The binder, an antibody Fv, covers a surface made mostly of strands on an RHS repeat protein from Fusobacteriia, possibly a single domain of it. This surface mixes aromatic and aliphatic side chains with several lysines. All structures and binding effects here are model predictions, and experiments might show otherwise.

Target: MEKNPKKIVIKDKDQNIKSIQEYKYNEYGDPILFKKIDGMGETLVHWIYEYRYDNSKRKTMMKISDMGADKETIMEYEY

Starting design: VH: EVQLQQSGAELVKPGASVKLSCTASGFTPLPMEVHWVKQRPEKGLEWIGRIYIVNGSTKYDPKFQDKATITADTSSNTAYLQLSSLTSEDTAVYYCAGLGIVALDYWGQGTTLTVSS VL: DIQMTQSPASLSASVGETVTITCRASGNADDDVAWYQQKQGKSPQLLVYNADNLADGVPSRFSGSGSGTQYSLKINSLQPEDFGSYYCQHSDYYSSTFGGGTKLEIK

Computed backbone of the complex, before any changes:
Amino acid sequence: MEKNPKKIVIKDKDQNIKSIQEYKYNEYGDPILFKKIDGMGETLVHWIYEYRYDNSKRKTMMKISDMGADKETIMEYEY
Amino acid sequence: EVQLQQSGAELVKPGASVKLSCTASGFTPLPMEVHWVKQRPEKGLEWIGRIYIVNGSTKYDPKFQDKATITADTSSNTAYLQLSSLTSEDTAVYYCAGLGIVALDYWGQGTTLTVSS
Amino acid sequence: DIQMTQSPASLSASVGETVTITCRASGNADDDVAWYQQKQGKSPQLLVYNADNLADGVPSRFSGSGSGTQYSLKINSLQPEDFGSYYCQHSDYYSSTFGGGTKLEIK
């Protein structure tokens, strides 16, 4: 598996799309988007990530928004 | 490479509850999706359910809906399987497994649960 | 949910033989089928995903095939390390089901 893929397309034997996984990353290489889409074009998973960093560029907060469920998860880090 | 480390063997009495853990480590930029699998002695694999550690989203096999509760602690990258109202039918090895892209590429070592009076 | 009926339940074979294990899905599995090997006392290991894709590090004597409701795992030229149990799995976003397993033993 390649590290930090942007898009993974899964196809059937007839070359029709079965599913798509999409990823985006910020300049630190941390994920900012994760999306799964089925072969019918329906979004199954849609997560948006947001971060805060300290002056040493270490994560101090990560927020993950589940756009499909209108739900958020927040983690905070102390060093 | 993702590694899954499970909690140690458990010996419990009927009617009790137990909580098993599965901690993921190693580099992973992708969301961790953890599955729980039961295997009774000399029996096959049974899928219990799965959780996204990052936000606690779950799905269960209907057979386990009233037996199992899957939770996670995002900060420790740990998934849990809680089994309630234990009977001898719950005696099994329980595996956690991590989803790669479409299949379970990563497996924990298994936790043996023995329910005995 | 799609149920997977795996056959045979057990199989005896000699080193060097070729064996085939099958799984029948109760409905169209759409190639969302994986195969796992479990050696005695060990955790399962992925062999095949998406019906016919070989996982990294799996010897080429293993192959998966099938479509729709019929899927197979073929092991060519059996080696001593291939004896153990094999499971198919149908899995998609909504659900997951393992087949009943096949125990492959030395004849």
């Amino acid at each position: 598996m390649e590290k930090n893929p942007k898009k993974i397309v899964i196809k059937d034997k007839d070359q029709n799309i079965k599913s798509i996984q999409e990823y985006k990353y910020n300049e630190y290489g941390d994920p900012i988007l994760f999306k799964k889409i089925d072969g019918m074009g329906e979004t199954l998973v849609h997560w948006i990530y947001e971060y805060r960093y300290d002056n040493s560029k270490r994560k101090t907060m990560m927020k993950i928004s589940d756009m499909g469920a209108d739900k958020e998860t927040i983690m905070e880090y102390e060093y | 490479e993702v590694q899954l480390q499970q909690s140690g063997a458990e010996l419990v009495k009927p009617g009790a509850s137990v909580k098993l853990s599965c901690t993921a480590s190693g580099f992973t930029p992708l969301p961790m999706e953890v599955h729980w699998v039961k295997q009774r002695p000399e029996k096959g694999l049974e899928w219990i359910g799965r959780i996204y550690i990052v936000n606690g989203s779950t799905k269960y096999d209907p057979k386990f809906q009233d037996k199992a509760t899957i939770t996670a602690d995002t900060s420790s990258n740990t998934a849990y399987l809680q089994l309630s109202s234990l009977t001898s039918e719950d005696t099994a090895v329980y595996y956690c497994a991590g989803l790669g892209i479409v299949a379970l590429d990563y497996w924990g070592q298994g936790t043996t649960l023995t329910v005995s009076s | 949910d799609i149920q997977m009926t795996q056959s045979p339940a057990s199989l005896s074979a000699s080193v060097g033989e070729t064996v085939t294990i099958t799984c029948r899905a109760s409905g169209n599995a759409d190639d969302d089928v994986a195969w796992y090997q479990q050696k005695q006392g060990k955790s399962p290991q992925l062999l095949v995903y998406n019906a016919d894709n070989l996982a990294d590090g799996v010897p080429s004597r293993f192959s998966g095939s099938g479509s729709g409701t019929q899927y197979s795992l073929k092991i060519n030229s059996l080696q001593p390390e291939d004896f153990g149990s094999y499971y198919c799995q149908h899995s998609d976003y909504y659900s997951s089901t393992f087949g009943g397993g096949t125990k492959l033993e030395i004849k």

Numbering runs sequentially along each chain. Binder residues are marked heavy or light, and all others are the target's. At the start, the heavy chain lies against Y23, F34, W47 and I64, its CDR-H3 loop reaches I8 and I10, and light-chain aspartates pair with K13 and K18. Each variant is compared with the parent sequence, the best design so far.

## Variant 1

Problem: Would heavy P29G, heavy V54L and light D30N leave the binder binding the target any differently?

Solution: Yes, more strongly, the model predicts, and this becomes the parent sequence. Heavy L54 keeps valine's contacts with W47 and I64, light N30 keeps a backbone hydrogen bond to K18, and heavy G29, like the proline, only grazes the target. K18 gains hydrogen bonds from light N50 and the backbone of light D31. These may help, but no single replacement can take the credit.

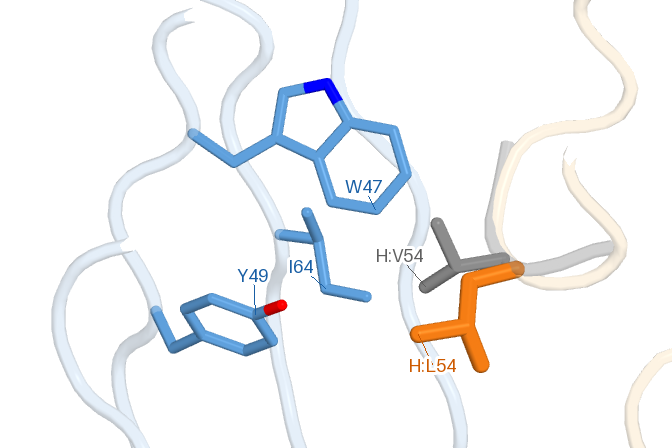
Heavy V54L beside W47, Y49 and I64, with the old side chain gray, the new one orange and target residues blue. Only one of the repeated predictions is pictured each time, with dashes for its possible hydrogen bonds; only those that persist from model to model count as bonds in the text.

## Variant 2

Problem: How is binding affected by heavy Y52F?

Solution: Hardly at all in the prediction, so the parent sequence stays. Phenylalanine still rests on W47 but lacks the hydroxyl that bonds to K36, suggesting that this bond adds little.

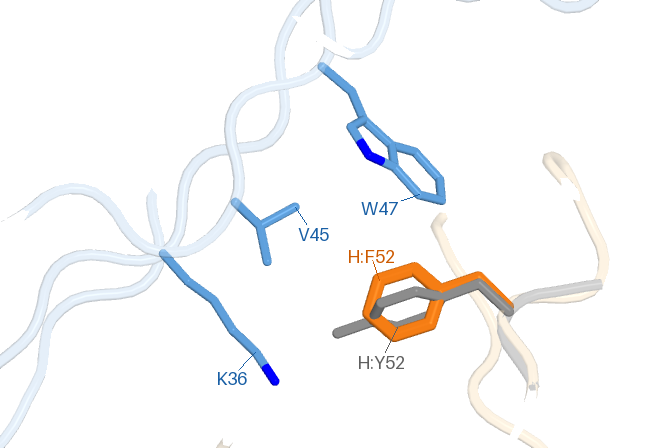
Heavy Y52F with K36, V45 and W47.

## Variant 3

Problem: Should heavy Y52L and light D31E go into affinity maturation?

Solution: No; predicted binding falls sharply. In the parent sequence, heavy Y52 contacts W47 and K36, while light D31 forms a salt bridge with K13. Losing the ring or lengthening the acid could be costly, but the model cannot place this variant reliably.

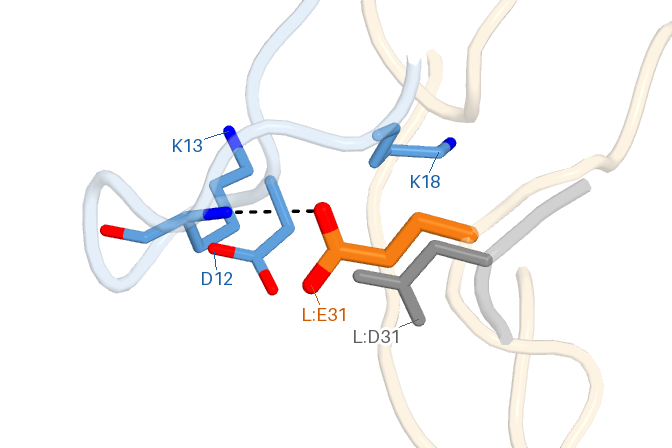
Light D31E with D12, K13 and K18.

## Variant 4

Problem: Could you say whether heavy P31A with heavy V102N is a favourable change?

Solution: It is predicted to be unfavourable and is dropped. Heavy P31 sits against F34 and W47, and heavy V102 against I10. A smaller residue and a polar one plausibly suit these hydrophobic partners less well, though there is no dependable structure to check.

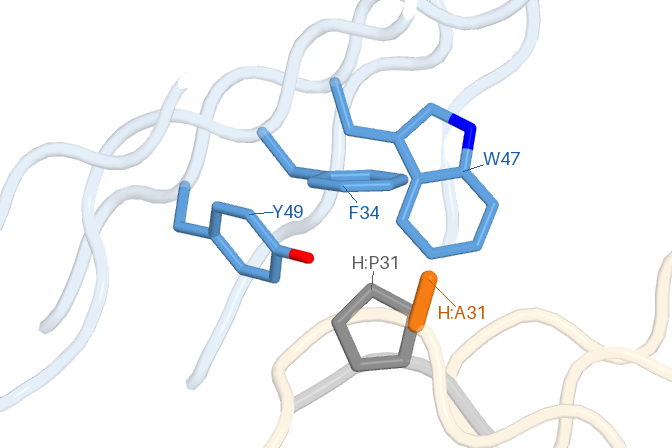
Heavy P31A with F34, W47 and Y49.

## Variant 5

Problem: Would heavy L30I and light D31Y change how the binder holds the target?

Solution: Yes, the hold is expected to weaken, and neither is kept. Isoleucine branches earlier than the leucine lying against Y23 and Y25, and tyrosine cannot form a salt bridge with K13. The modelled complex is too uncertain to show which matters.

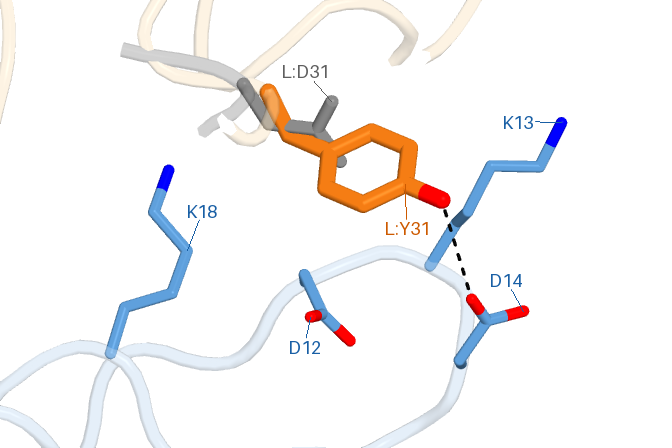
Light D31Y with D12, K13, D14 and K18.

## Variant 6

Problem: What do heavy L54H and heavy N55E do to binding?

Solution: Little, by prediction, so the parent sequence stands. Heavy H54 leaves W47 and I64 for M62. Heavy E55 keeps W47, adds Y49 and I64, and hydrogen-bonds to Y49 instead of D66. Heavy E33 loses its salt bridge with K36, so gains and losses may cancel.

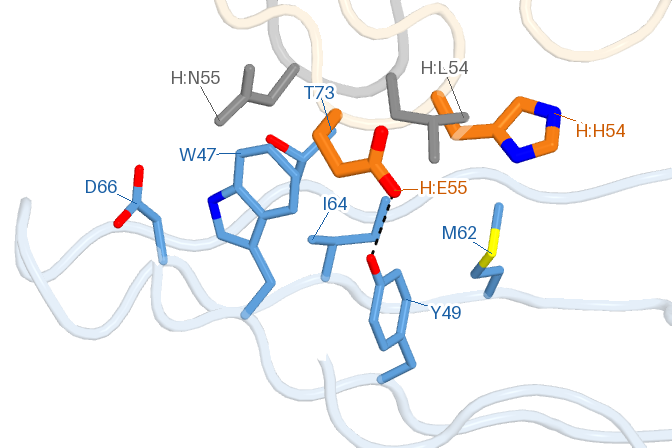
Heavy N55E and L54H with W47, Y49, M62, I64, D66 and T73.

## Variant 7

Problem: Do heavy L30E and light D31F belong in the next maturation round?

Solution: No; they seem to undermine modelled binding severely. One puts a charge where leucine meets Y23 and Y25, and the other removes the charge that pairs with K13. Both mismatches are plausible causes, but no trustworthy pose emerges.

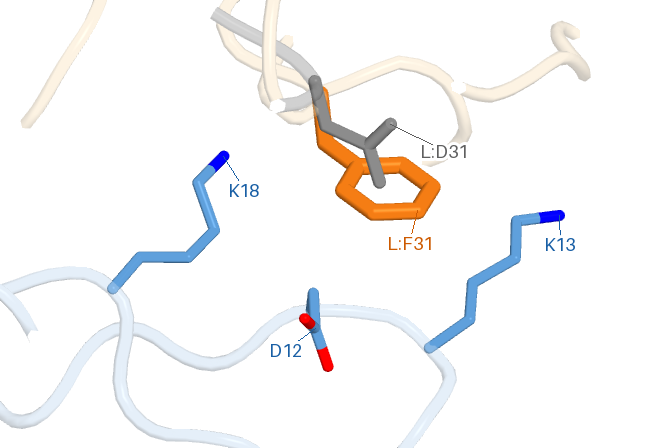
Light D31F with D12, K13 and K18.

## Variant 8

Problem: Is heavy N55I favourable for binding?

Solution: Yes, it is predicted to be favourable, and it joins the parent sequence. Asparagine touches W47 and hydrogen-bonds to D66. Isoleucine gives up that bond but nestles among W47, I64, D66 and K71. Broader nonpolar contact apparently outweighs the polar link.

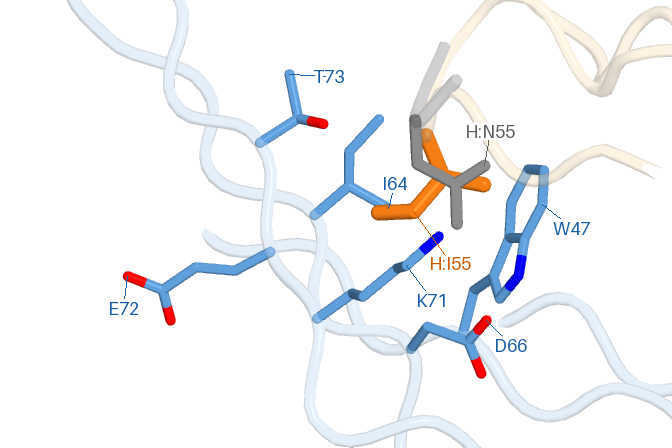
Heavy N55I with W47, I64, D66, K71, E72 and T73.

## Variant 9

Problem: Would the binder bind any differently with heavy M32L and heavy G100L?

Solution: Yes, more strongly in the model, and both are carried forward. Heavy position 32 has no lasting target contact before or after. Heavy G100 merely brushes M1, whereas leucine packs against it and takes over the backbone hydrogen bond to Q21 from heavy I101. Heavy I101 gains M1 and heavy P31 gains Y23, while heavy Y52 loses its bond to K36. The added packing may explain the gain, but the replacements are not tested apart.

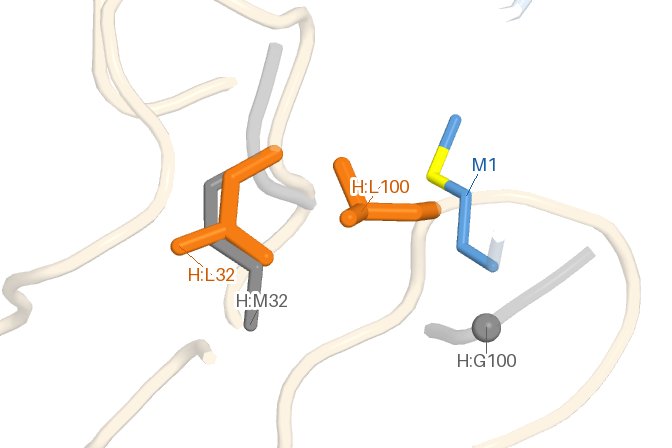
Heavy G100L and M32L with M1.

## Variant 10

Problem: How does binding respond to heavy I55N and light N30D?

Solution: Negatively, the model predicts, so the parent sequence stays. Heavy N55 regains its bond to D66 but loses packing with I64, D66, K71 and E72, consistent with variant 8. Light D30 still contacts K18 but brings a negative charge near D12, which may add repulsion.

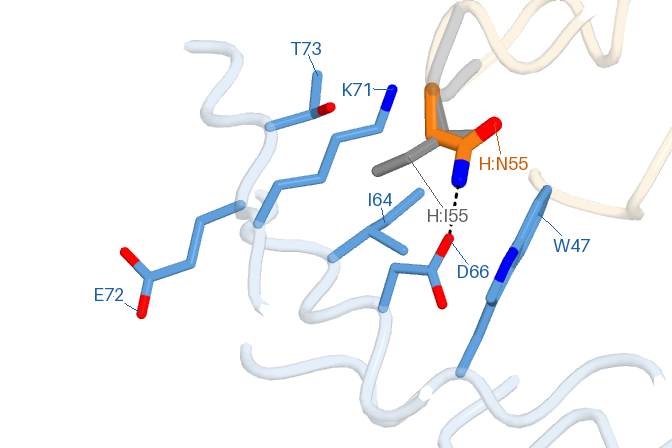
Heavy I55N with W47, I64, D66, K71, E72 and T73.

## Variant 11

Problem: Should heavy L54V be taken into maturation?

Solution: No; computed binding is far weaker. Valine keeps I64 but loses W47 and leucine's backbone hydrogen bond to T73, while heavy I55 slips off E72. Valine does reach W47 in the starting design, so leucine's extra length may matter especially in the present arrangement.

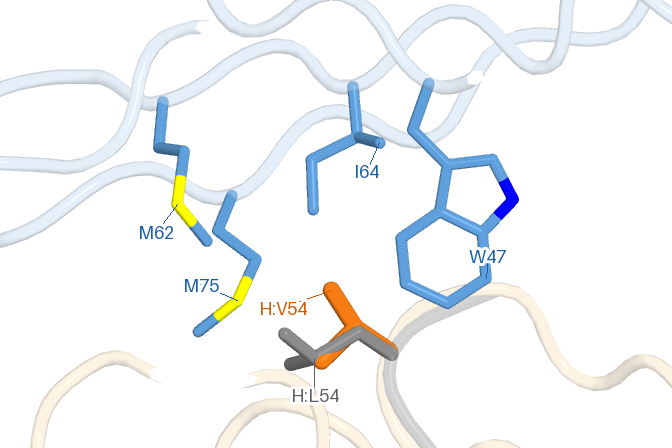
Heavy L54V with W47, M62, I64 and M75.

## Variant 12

Problem: Would you call heavy L54H with heavy V102F favourable?

Solution: No, the pair is predicted to be strongly unfavourable and is discarded. Heavy H54 keeps I64 and the T73 bond but trades W47 for M75. Heavy F102 adds I8 to I10, yet heavy P31, Y52 and I55 each lose a contact. Histidine is tolerated in variant 6, so the cause may be its different surroundings, the bulky phenylalanine, or both.

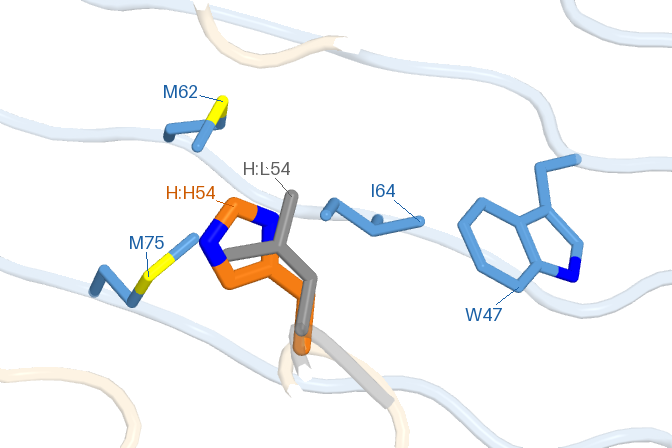
Heavy L54H with W47, M62, I64 and M75.

## Variant 13

Problem: Would heavy L54V, heavy V102Y and light D31I alter binding?

Solution: Yes, it is expected to be much weaker, and none is kept. Heavy V54 again loses W47 and the T73 bond. Heavy Y102 reaches I8 as well as I10, while light I31 touches K18 but forfeits the salt bridge with K13. Heavy L54V alone is already very costly in the model, so the other effects remain unclear.

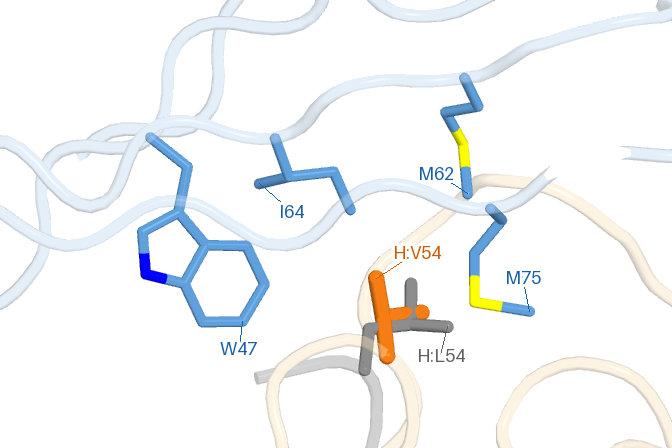
Heavy L54V with W47, M62, I64 and M75.

## Variant 14

Problem: How does heavy L54P affect binding?

Solution: Very negatively in the prediction, so leucine stays. Proline still touches W47 and I64, but the backbone bond to T73 disappears, as does heavy I55's contact with E72. Its rigid ring and missing amide hydrogen may disturb the loop, suggesting that nonpolar contact alone is not enough.

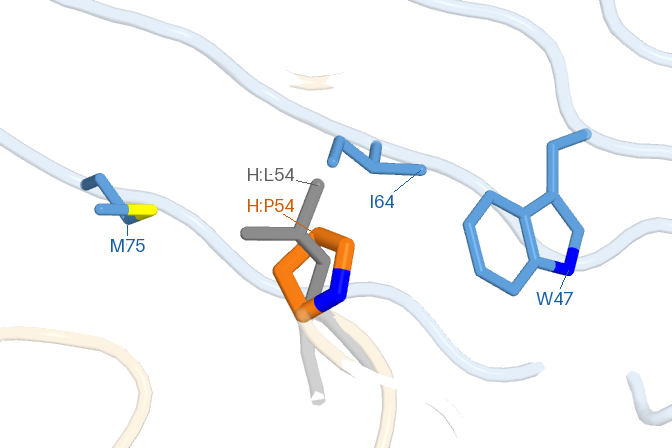
Heavy L54P with W47, I64 and M75.

## Variant 15

Problem: Is heavy Y106V one to include in maturation?

Solution: No; it appears to weaken modelled binding greatly. Tyrosine only skims M1, and valine makes no persistent contact, so direct contacts do not explain the drop. Heavy L100 loses its bond to Q21 and heavy P31 loses Y23, hinting that tyrosine supports the shape of CDR-H3.

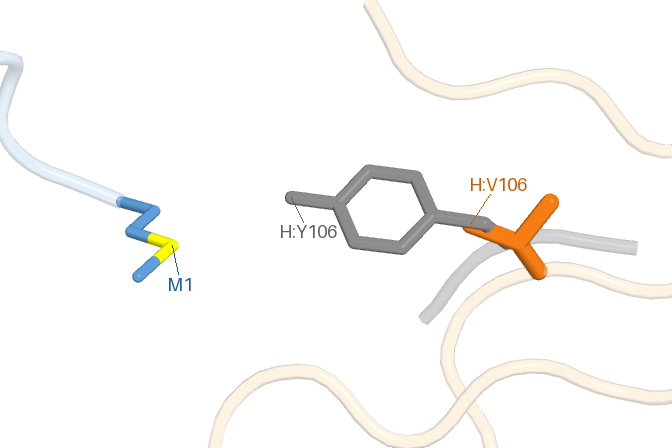
Heavy Y106V with M1.

## Variant 16

Problem: Could you say whether heavy L30F, I55N and L100G are favourable together?

Solution: They are predicted to be strongly unfavourable, and the parent sequence is unchanged. Heavy F30 keeps Y23 but exchanges M1 for Y25, heavy N55 gives up most of isoleucine's packing, and heavy G100 loses M1 and Q21. Two replacements undo parts of earlier gains, so phenylalanine cannot be judged separately.

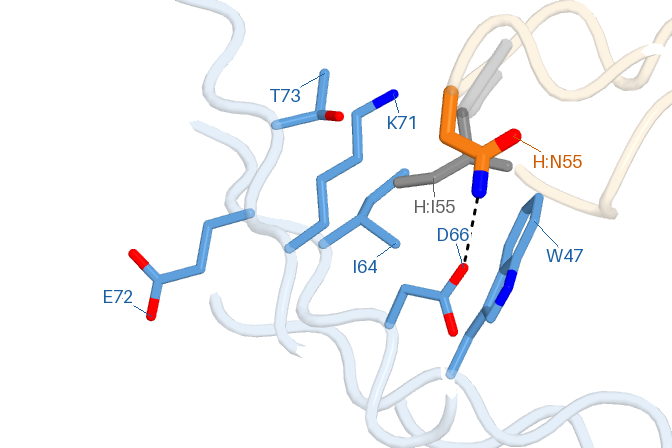
Heavy I55N with W47, I64, D66, K71, E72 and T73.

## What the target wants

The best design is variant 9, predicted to bind far better than the start. It carries heavy P29G, M32L, V54L, N55I and G100L, and light D30N.

Final design: VH: EVQLQQSGAELVKPGASVKLSCTASGFTGLPLEVHWVKQRPEKGLEWIGRIYILIGSTKYDPKFQDKATITADTSSNTAYLQLSSLTSEDTAVYYCAGLLIVALDYWGQGTTLTVSS VL: DIQMTQSPASLSASVGETVTITCRASGNANDDVAWYQQKQGKSPQLLVYNADNLADGVPSRFSGSGSGTQYSLKINSLQPEDFGSYYCQHSDYYSSTFGGGTKLEIK

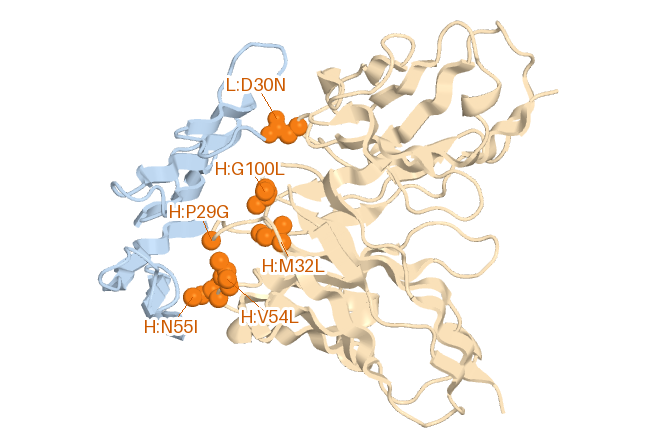
The whole final complex, with the target pale blue, the binder pale orange and side chains that differ from the start as orange spheres.

The predictions favor nonpolar packing around W47 and I64, with leucine at heavy 54, isoleucine at heavy 55 and an aromatic ring at heavy 52, where the hydroxyl seems optional. They also favor keeping heavy Y106, despite its slight contact.

With less certainty, since these positions change only alongside others, they favor heavy L30 and P31 against the Y23 and F34 area, heavy L100 on M1 and heavy V102 on I10. On the light chain, they favor aspartate at 31 facing K13 and neutral asparagine at 30 near D12. Light D32, D52 and heavy E33 pair with K18, K13 and K36 respectively, but go untested.

The clearest things to avoid, on these predictions, are valine or proline at heavy 54, asparagine at heavy 55 and valine at heavy 106. Replacing light D31 or putting a large ring at heavy 102 also deserves caution, as every combination that does so is predicted to bind worse.